Mutating an antibody against a DUF5615 domain-containing protein

The target is a bacterial DUF5615 domain-containing protein: MSNDNDLFIRLYLDEDVHGDLGKALRQQGYDVLTVNEAQKNGLSDLQQLEFATEQNRAIFTFNTVDFIELHLQYLTQSRSHSGILVSQQIPIKEAIRRLLLLLNRMTAEEIQGQLYWLPFS

The starting design is an antibody Fv: VH: QVQLVESGGGVVQPGRSLRLSCAASGFTLSGGASHWVRQAPGKGLEWVAVMIGRRGSTDYVDSVKGRFTISRDNSKNTLYLQMNRLRAEDTAVYYCAREGFREEGVTGPNGLTNLEVWGQGTTVTVSS VL: DIQMTQSPSSLSASVGDRVTITCRASQGIFYFLGWYQQKPGKAPKRLIYAAKILDSGVPSRFSGSGSGTEFTLTISSVQPEDFVTYYCLQTLSYPYTFGGGTKVEIK

Backbone model:
């Protein structure tokens, strides 16, 4: 029963992501959960990734270096996650634009176990 | 068996054109990113161009912009490099290369998997 | 464009020596770096991707380390077949850029 919502990416927004980003994505019809809404404030990056994976959600974060390192750890351990989207710190309108481009092109199945650094524009 | 085979190299005069081909087997080119890399005689490697994903977004090194065009024929599973207004400095072995395989789902311009699969190259010589 | 400065451009070693090759990026590239080996007359072969992950079938004497701007390829005990040329490649952004190469020669 692993393929509910396999067509559309479901998101988990890391603690450092401004709440307005989540609101904008929901207005476009995406299923979004924030760390604050999940009551998961203060967890380590590994714990956040594990929780996102339990929820079948890709995590979006500005904590690029730490999440690249987690992804590499998963690769060497033959572990899988539900997707990692990383970005440098950029204005919220630009972050929304880049996320929507990816979300419109990719399915949840296609992002499974993958890390994407959002394009520099 | 995954393989890339380049062809179409030759000796041409400056100002002329050539089209290189890269035939892929064992995987489908339309997913992922496919690249051209060149190496002048006795010199290092230089990245030339990329075609990315099903939409076929492209990018080029500055020295070839406006002269070279990367394209793809999905029905023939073949990547092309159209090289116009050739110059002596374009003399090189041209390699076709592929970023990581589809199973990991790598797409877009930022690949941690780098250039995994390479062809054996085709030689272009531009001389009068 | 991101410049990759590879050093040394050449080195001499004896079989069994430890060999170290360095690449520096002109800006941070996180782990978006690969290491390649090229034998004369042949296409490059990937050794390492993501700065530190050894490609399948590559001998364990090869290792990669570093992140950000400084990266190292190490051959712990060089073998006769390792006296060839090595390149680094950054893949954070286009244009992808190679280091200038390091030719490893037998002493």
């Amino acid at each position: 029963m692993s393929n509910d919502n396999d067509l559309f990416i479901r998101l988990y927004l890391d603690e450092d992501v401004h709440g307005d980003l989540g609101k904008a994505l929901r207005q476009q019809g995406y299923d979004v959960l924030t760390v604050n809404e999940a009551q998961k404030n203060g967890l380590s990056d590994l714990q956040q990734l594990e929780f996102a994976t339990e929820q079948n959600r890709a995590i979006f974060t500005f904590n690029t270096v730490d999440f690249i390192e987690l992804h590499l750890q998963y690769l060497t351990q033959s572990r899988s996650h539900s997707g990692i989207l990383v970005s440098q710190q950029i204005p919220i309108k630009e972050a929304i634009r880049r996320l929507l481009l990816l979300l419109n092109r990719m399915t949840a199945e296609e992002i499974q176990g993958q890390l994407y650094w959002l394009p520099f524009s | 068996q995954v393989q890339l085979v380049e062809s179409g190299g030759g000796v041409v005069q400056p100002g002329r054109s050539l089209r290189l081909s890269c035939a892929a087997s064992g995987f489908t080119l339309s997913g992922g990113a496919s690249h051209w890399v060149r190496q002048a005689p006795g010199k290092g490697l230089e990245w030339v161009a990329v075609m990315i994903g099903r939409r076929g977004s492209t990018d080029y090194v500055d020295s070839v912009k406006g002269r070279f065009t990367i394209s793809r024929d999905n029905s023939k599973n073949t990547l092309y490099l159209q090289m116009n207004r050739l110059r002596a400095e374009d003399t090189a072995v041209y390699y076709c290369a592929r970023e990581g395989f589809r199973e990991e789902g790598v797409t877009g311009p930022n690949g941690l998997t780098n250039l995994e699969v390479w062809g054996q190259g085709t030689t272009v010589t531009v001389s009068s | 464009d991101i410049q990759m400065t590879q050093s040394p451009s050449s080195l001499s070693a004896s079989v069994g020596d430890r060999v170290t090759i360095t690449c520096r990026a002109s800006q941070g590239i996180f782990y978006f770096l690969g290491w390649y080996q090229q034998k004369p007359g042949k296409a490059p072969k990937r050794l390492i991707y993501a700065a530190k992950i050894l490609d399948s079938g590559v001998p364990s004497r090869f290792s990669g380390s570093g992140s950000g701007t400084e990266f190292t390829l190490t051959i712990s005990s060089v073998q006769p077949e390792d006296f060839v040329t090595y390149y680094c490649l950054q893949t954070l952004s286009y244009p992808y850029t190679f280091g200038g190469g390091t030719k490893v020669e037998i002493k």

Binder residues carry the prefix H: (heavy chain) or L: (light chain), and target residues carry none. Numbering is sequential along each chain. All structures and binding effects here are predicted, not measured.

At the start, L:Phe30, L:Tyr31 and L:Ile53 lie along the target's helical surface from Thr64 to Leu75, while L:Phe32 and L:Leu92 meet Trp117 on a strand. From the heavy chain, H:Leu112 rests on Leu115 and H:Arg55 on Arg105. This design is the first lead.

1. Let's talk about leucine in place of H:Arg102, lysine in place of L:Tyr31 and glutamate in place of L:Leu92. Predicted binding suffers badly, and no reliable pose emerges. In the lead, L:Tyr31 covers Ile68 and Leu72 and hydrogen-bonds to Glu69, while L:Leu92 meets Trp117. Charges may suit these largely nonpolar patches poorly.

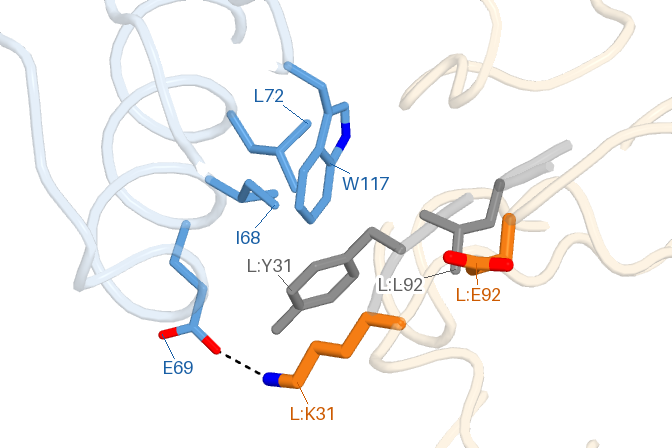
Lysine at L:31 and glutamate at L:92 with Ile68, Glu69, Leu72 and Trp117; old side chains are gray, new ones orange and target residues blue. Here and below, any dashes link polar atoms that lie close in one sampled model; the discussion ignores those that don't recur across predictions.

2. With valine in place of H:Asn110, tryptophan in place of L:Phe30 and arginine in place of L:Tyr31, predicted affinity falls sharply relative to the current lead. The mutant cannot be placed with confidence. Replacing both CDR-L1 rings may spoil their fit along Thr64, Val65, Ile68 and Leu72.

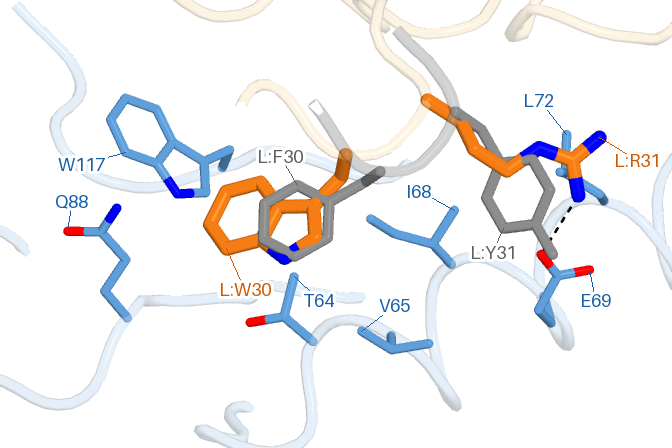
Tryptophan at L:30 and arginine at L:31 with Thr64, Val65, Ile68, Glu69 and Leu72.

3. As for asparagine in place of H:Arg102, lysine in place of H:Glu103 and methionine in place of H:Pro109, this mutant is predicted to bind more tightly and becomes the current lead. None of the old CDR-H3 residues makes steady contact. Now H:Met109 lies against Glu110, H:Lys103 meets Ser78 and H:Asn102 grazes Gln112 and Gln114. H:Asn110 also gains a hydrogen bond to the Leu115 backbone. The wider contact probably helps, though the mutations share the credit.

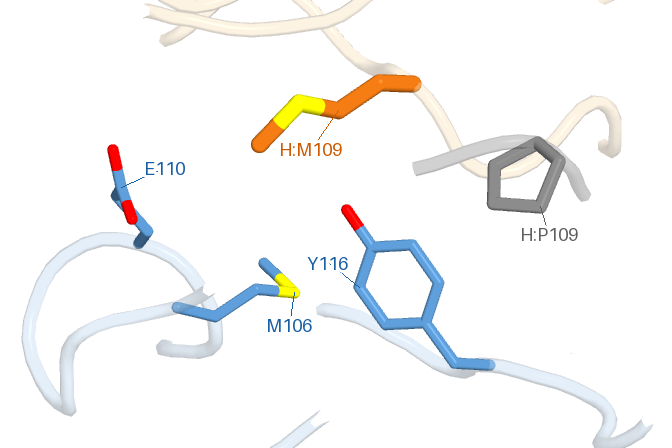
Methionine at H:109 with Met106, Glu110 and Tyr116, the old binder overlaid on the new pose.

4. Consider glycine in place of both H:Thr107 and H:Asn110. The pair improves predicted binding and is carried forward. The asparagine's hydrogen bonds to Gln114 and Leu115 disappear, but the H:Gly107 backbone bonds to Gln114, which the threonine only brushed. H:Met109 reaches Met106, and H:Arg54 and H:Arg55 gain hydrogen bonds. Shedding side chains may let CDR-H3 settle closer to the strand.

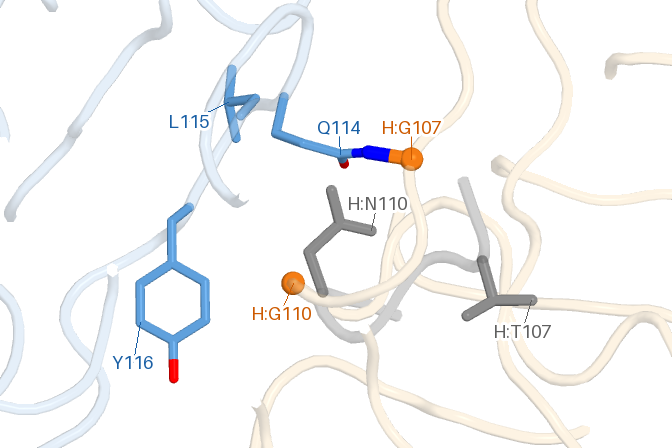
Glycines at H:107 and H:110 with Gln114, Leu115 and Tyr116.

5. After putting glycine in place of H:Leu112 and alanine in place of L:Leu92, computed affinity decreases. The alanine still meets Trp117, but the glycine leaves Leu115 uncovered. The pose shifts and H:Met109 leaves Met106 and Glu110. New hydrogen bonds from H:Arg55 apparently cannot repay the lost packing.

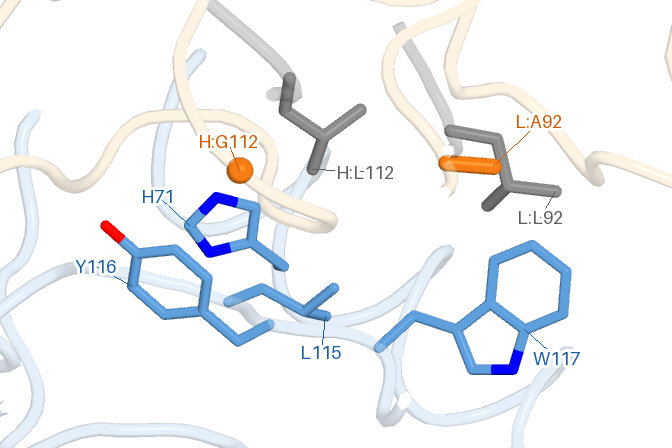
Glycine at H:112 and alanine at L:92 with Leu115 and Trp117.

6. With aspartate in place of H:Gly107, phenylalanine in place of L:Tyr31 and isoleucine in place of L:Ala50, the binder is expected to hold far more loosely. No dependable pose results. Phenylalanine lacks the hydroxyl that bonds to Glu69, and the other mutations add bulk beside Gln114 and Leu72. Any of these could be responsible.

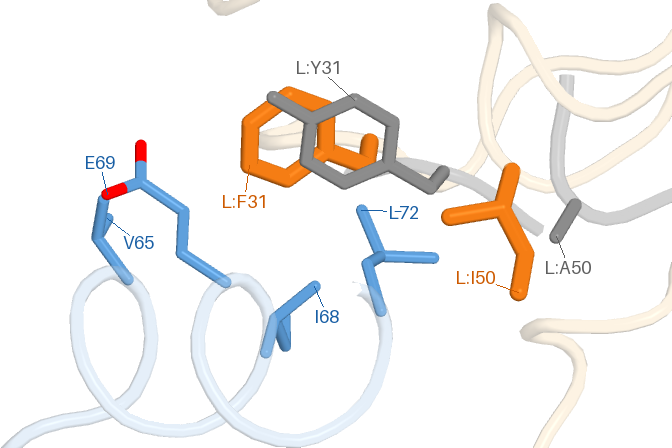
Phenylalanine at L:31 and isoleucine at L:50 with Ile68, Glu69 and Leu72.

7. Let's turn to threonine in place of H:Ile52 and lysine in place of H:Gly105. They hurt predicted binding severely, leaving the pose uncertain. The isoleucine only skims Arg105 and the glycine has no steady partner, so the old contacts do not explain the loss.

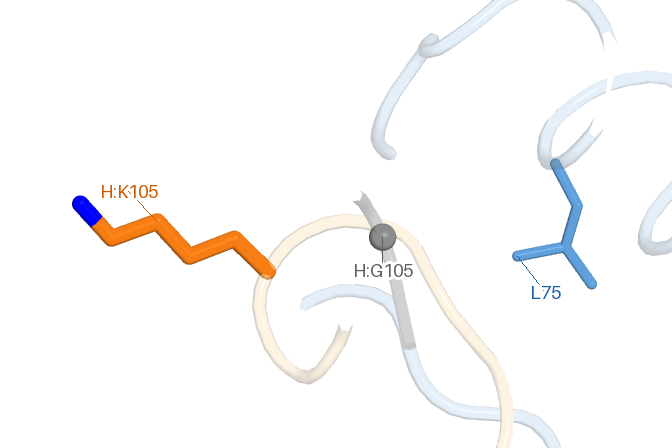
Lysine at H:105 with Leu75.

8. Following isoleucine in place of H:Glu104, lysine in place of L:Ala50 and leucine in place of L:Ser93, modelled affinity drops steeply. No convincing complex forms. Of the old residues only L:Ala50 reaches the target, lightly at Leu72. A long, charged side chain may fit badly there, but the cause is unresolved.

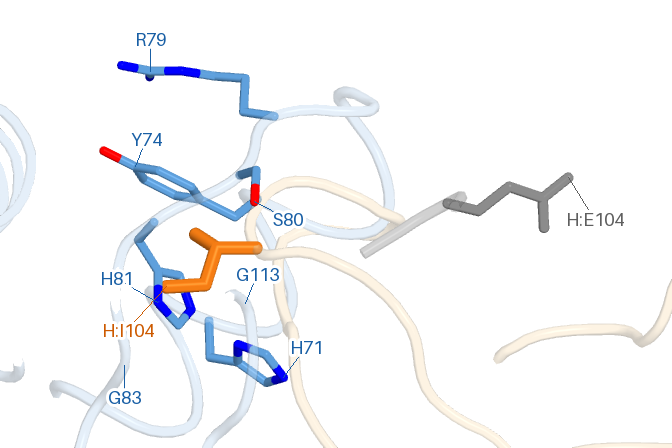
Isoleucine at H:104 with Arg79, Ser80 and His81, the mutant overlaid on the earlier pose.

9. As for arginine in place of H:Gly53 and isoleucine in place of H:Gly107, predicted binding is much looser. The arginine forms a salt bridge with Glu110, but the backbone bond from H:107 to Gln114 is lost. The pose moves, taking H:Met109 from Met106 and Glu110 to His71 and Leu75. An attractive charge pair does not guarantee a better interface.

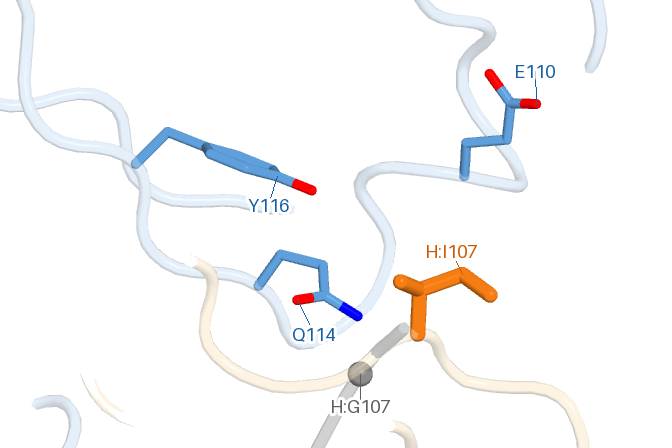
Isoleucine at H:107 with Glu110, Gln114 and Tyr116.

10. Take leucine in place of H:Gly105, alone. It greatly weakens predicted binding. The leucine gains only a glancing contact with Ser78, while H:Met109 loses Met106 and Glu110. Together with mutant 7, this suggests that the loop's shape depends on a glycine that itself makes no steady contact.

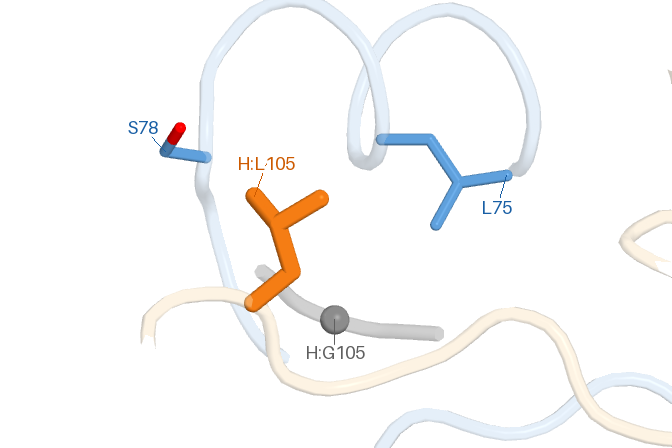
Leucine at H:105 with Leu75 and Ser78.

11. With glycine in place of H:Arg55, predicted affinity rises sharply, and this mutant becomes the current lead. The arginine's contacts with Asn104 and Arg105 vanish. In exchange, H:Arg54 trades its backbone bond to Glu110 for a salt bridge, H:Val106 settles against Glu110, and H:Ile52 meets Ser121. Removing a bulky positive group from beside Arg105 may ease repulsion and free CDR-H2 to seat better.

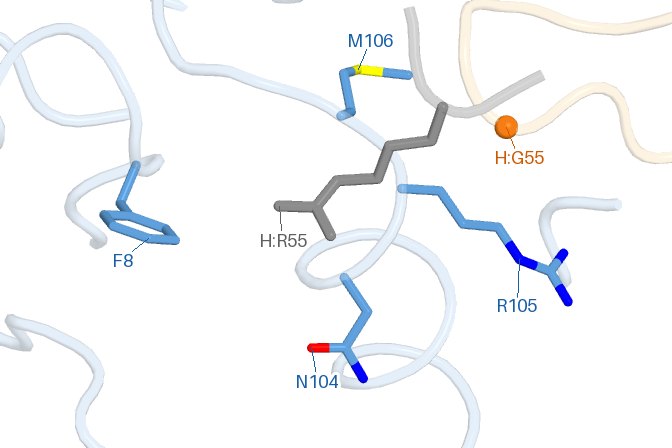
Glycine at H:55 with Asn104, Arg105 and Met106.

12. With tryptophan in place of L:Tyr31, the binder is predicted to grip much more loosely. The larger ring keeps the old packing and adds Val65, but loses the hydrogen bond to Glu69. Farther away, H:Gly107 and H:Met109 lose their backbone bonds to Gln114 and Tyr116. Tyrosine's size and hydroxyl both seem to matter, consistent with every replacement tried here.

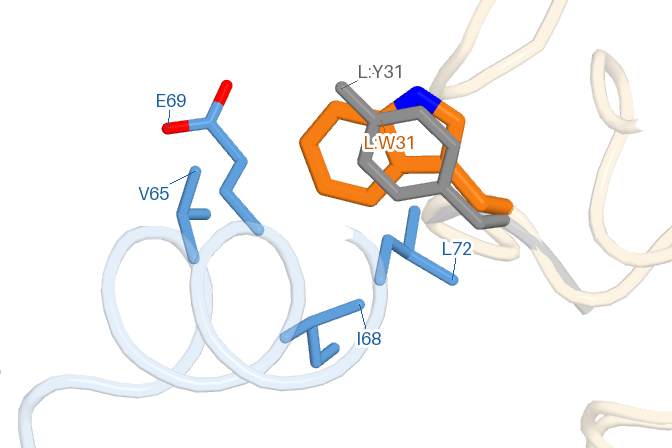
Tryptophan at L:31 with Val65, Ile68, Glu69 and Leu72.

13. Let's talk about serine in place of H:Gly107, aspartate in place of H:Gly108 and glycine in place of L:Leu92. They do heavy damage to predicted binding. Serine keeps the backbone bond to Gln114, but L:Gly92 only brushes Trp117. The pose shifts, breaking the hydrogen bonds from H:Asn102 to Gln112 and from H:Glu104 to Ser80. Both a bulkier loop and thinner packing could contribute.

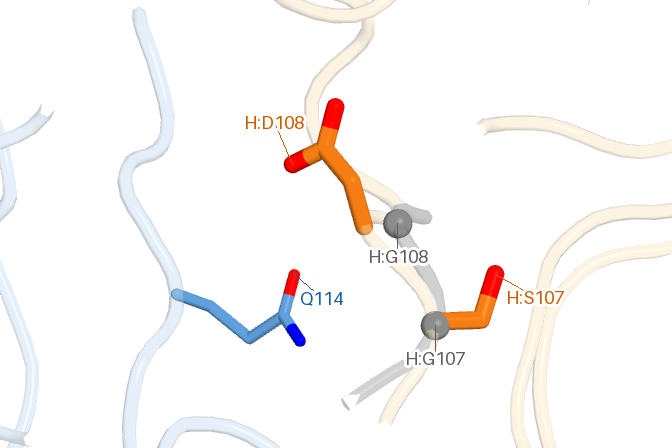
Serine at H:107 and aspartate at H:108 with Gln114, the old binder overlaid on the new pose.

14. After putting alanine in place of H:Gly108 and leucine in place of H:Gly110, expected affinity falls far below that of the current lead. No trustworthy pose remains. Both glycines skim Tyr116, so side chains might crowd the strand or restrict the loop's backbone.

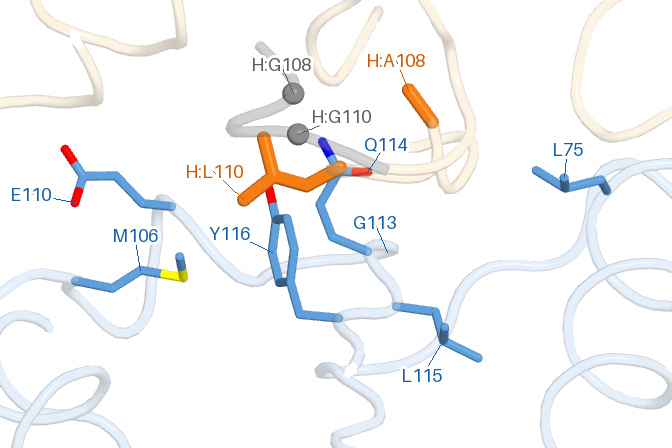
Alanine at H:108 and leucine at H:110 with Gln114, Leu115 and Tyr116, the mutant overlaid on the earlier pose.

15. As for isoleucine in place of H:Asn102, tryptophan in place of L:Leu92 and valine in place of L:Tyr94, predicted binding is far looser. The placement is unresolved. Isoleucine cannot copy asparagine's hydrogen bond to the Gln112 backbone, tryptophan may crowd Trp117, and valine may fall short of Ser121, which the tyrosine touches.

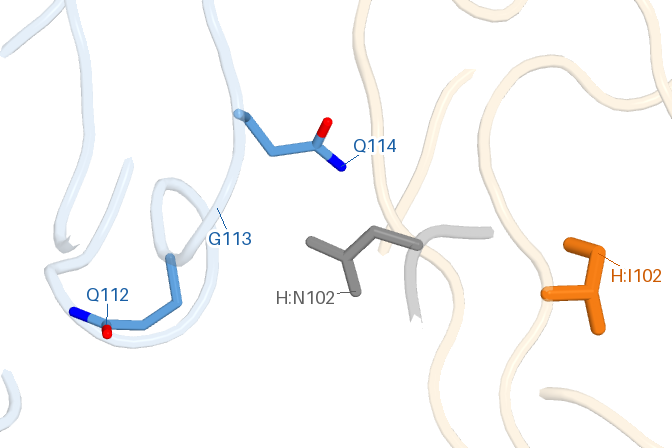
Isoleucine at H:102 with Gln112, Gly113 and Gln114, the mutant overlaid on the earlier pose.

16. Consider isoleucine in place of L:Leu92. Predicted binding is about the same, and the current lead stays. Both side chains rest on Trp117, suggesting that either branching pattern suits this spot.

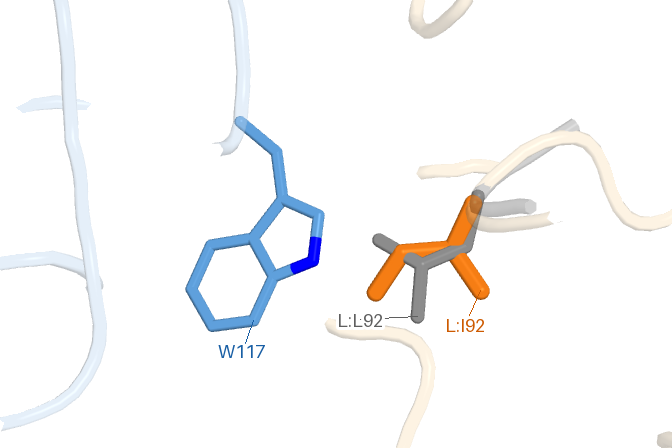
Isoleucine at L:92 with Trp117.

The best design is mutant 11, which also carries the mutations of mutants 3 and 4. It has a confidently modelled interface and is predicted to bind far better than the start: VH: QVQLVESGGGVVQPGRSLRLSCAASGFTLSGGASHWVRQAPGKGLEWVAVMIGRGGSTDYVDSVKGRFTISRDNSKNTLYLQMNRLRAEDTAVYYCAREGFNKEGVGGMGGLTNLEVWGQGTTVTVSS VL: DIQMTQSPSSLSASVGDRVTITCRASQGIFYFLGWYQQKPGKAPKRLIYAAKILDSGVPSRFSGSGSGTEFTLTISSVQPEDFVTYYCLQTLSYPYTFGGGTKVEIK

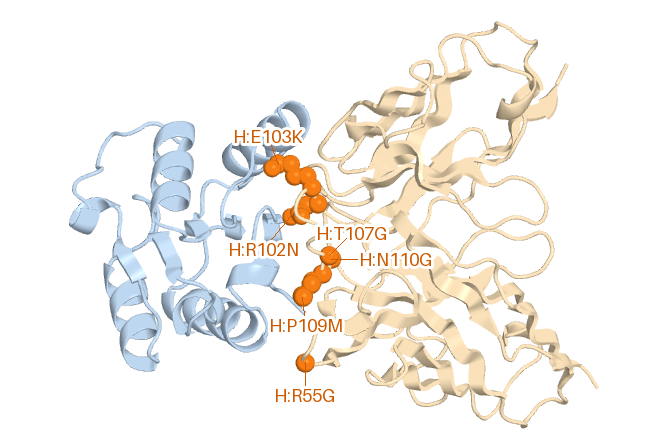
The final complex, with the target pale blue, the binder pale orange and side chains that differ from the start as orange spheres.

Against this target, the predictions favor aromatic and aliphatic cover for the helical patch and Trp117. That means L:Phe30 over Val65 and Ile68, L:Tyr31 bonding to Glu69, L:Ile53 on Leu72 and Leu75, and L:Phe32 with leucine or isoleucine at L:92 on Trp117.

Along the strand, they favor a glycine-rich CDR-H3 whose backbone bonds to Gln114 and Tyr116. H:Met109 supplies a long nonpolar side chain against Met106, Glu110, Tyr116 and Phe120, and H:Leu112 covers Leu115. Polar anchors complete the site: H:Asn102 to the Gln112 backbone, H:Glu104 to Ser80 and H:Arg54 to Glu110.

The clearest things to avoid, each tested alone, are arginine at H:55, leucine at H:105 and tryptophan at L:31. Evidence from combined mutations also argues, less firmly, against side chains at H:107, H:108 and H:110 and against shrinking H:Leu112.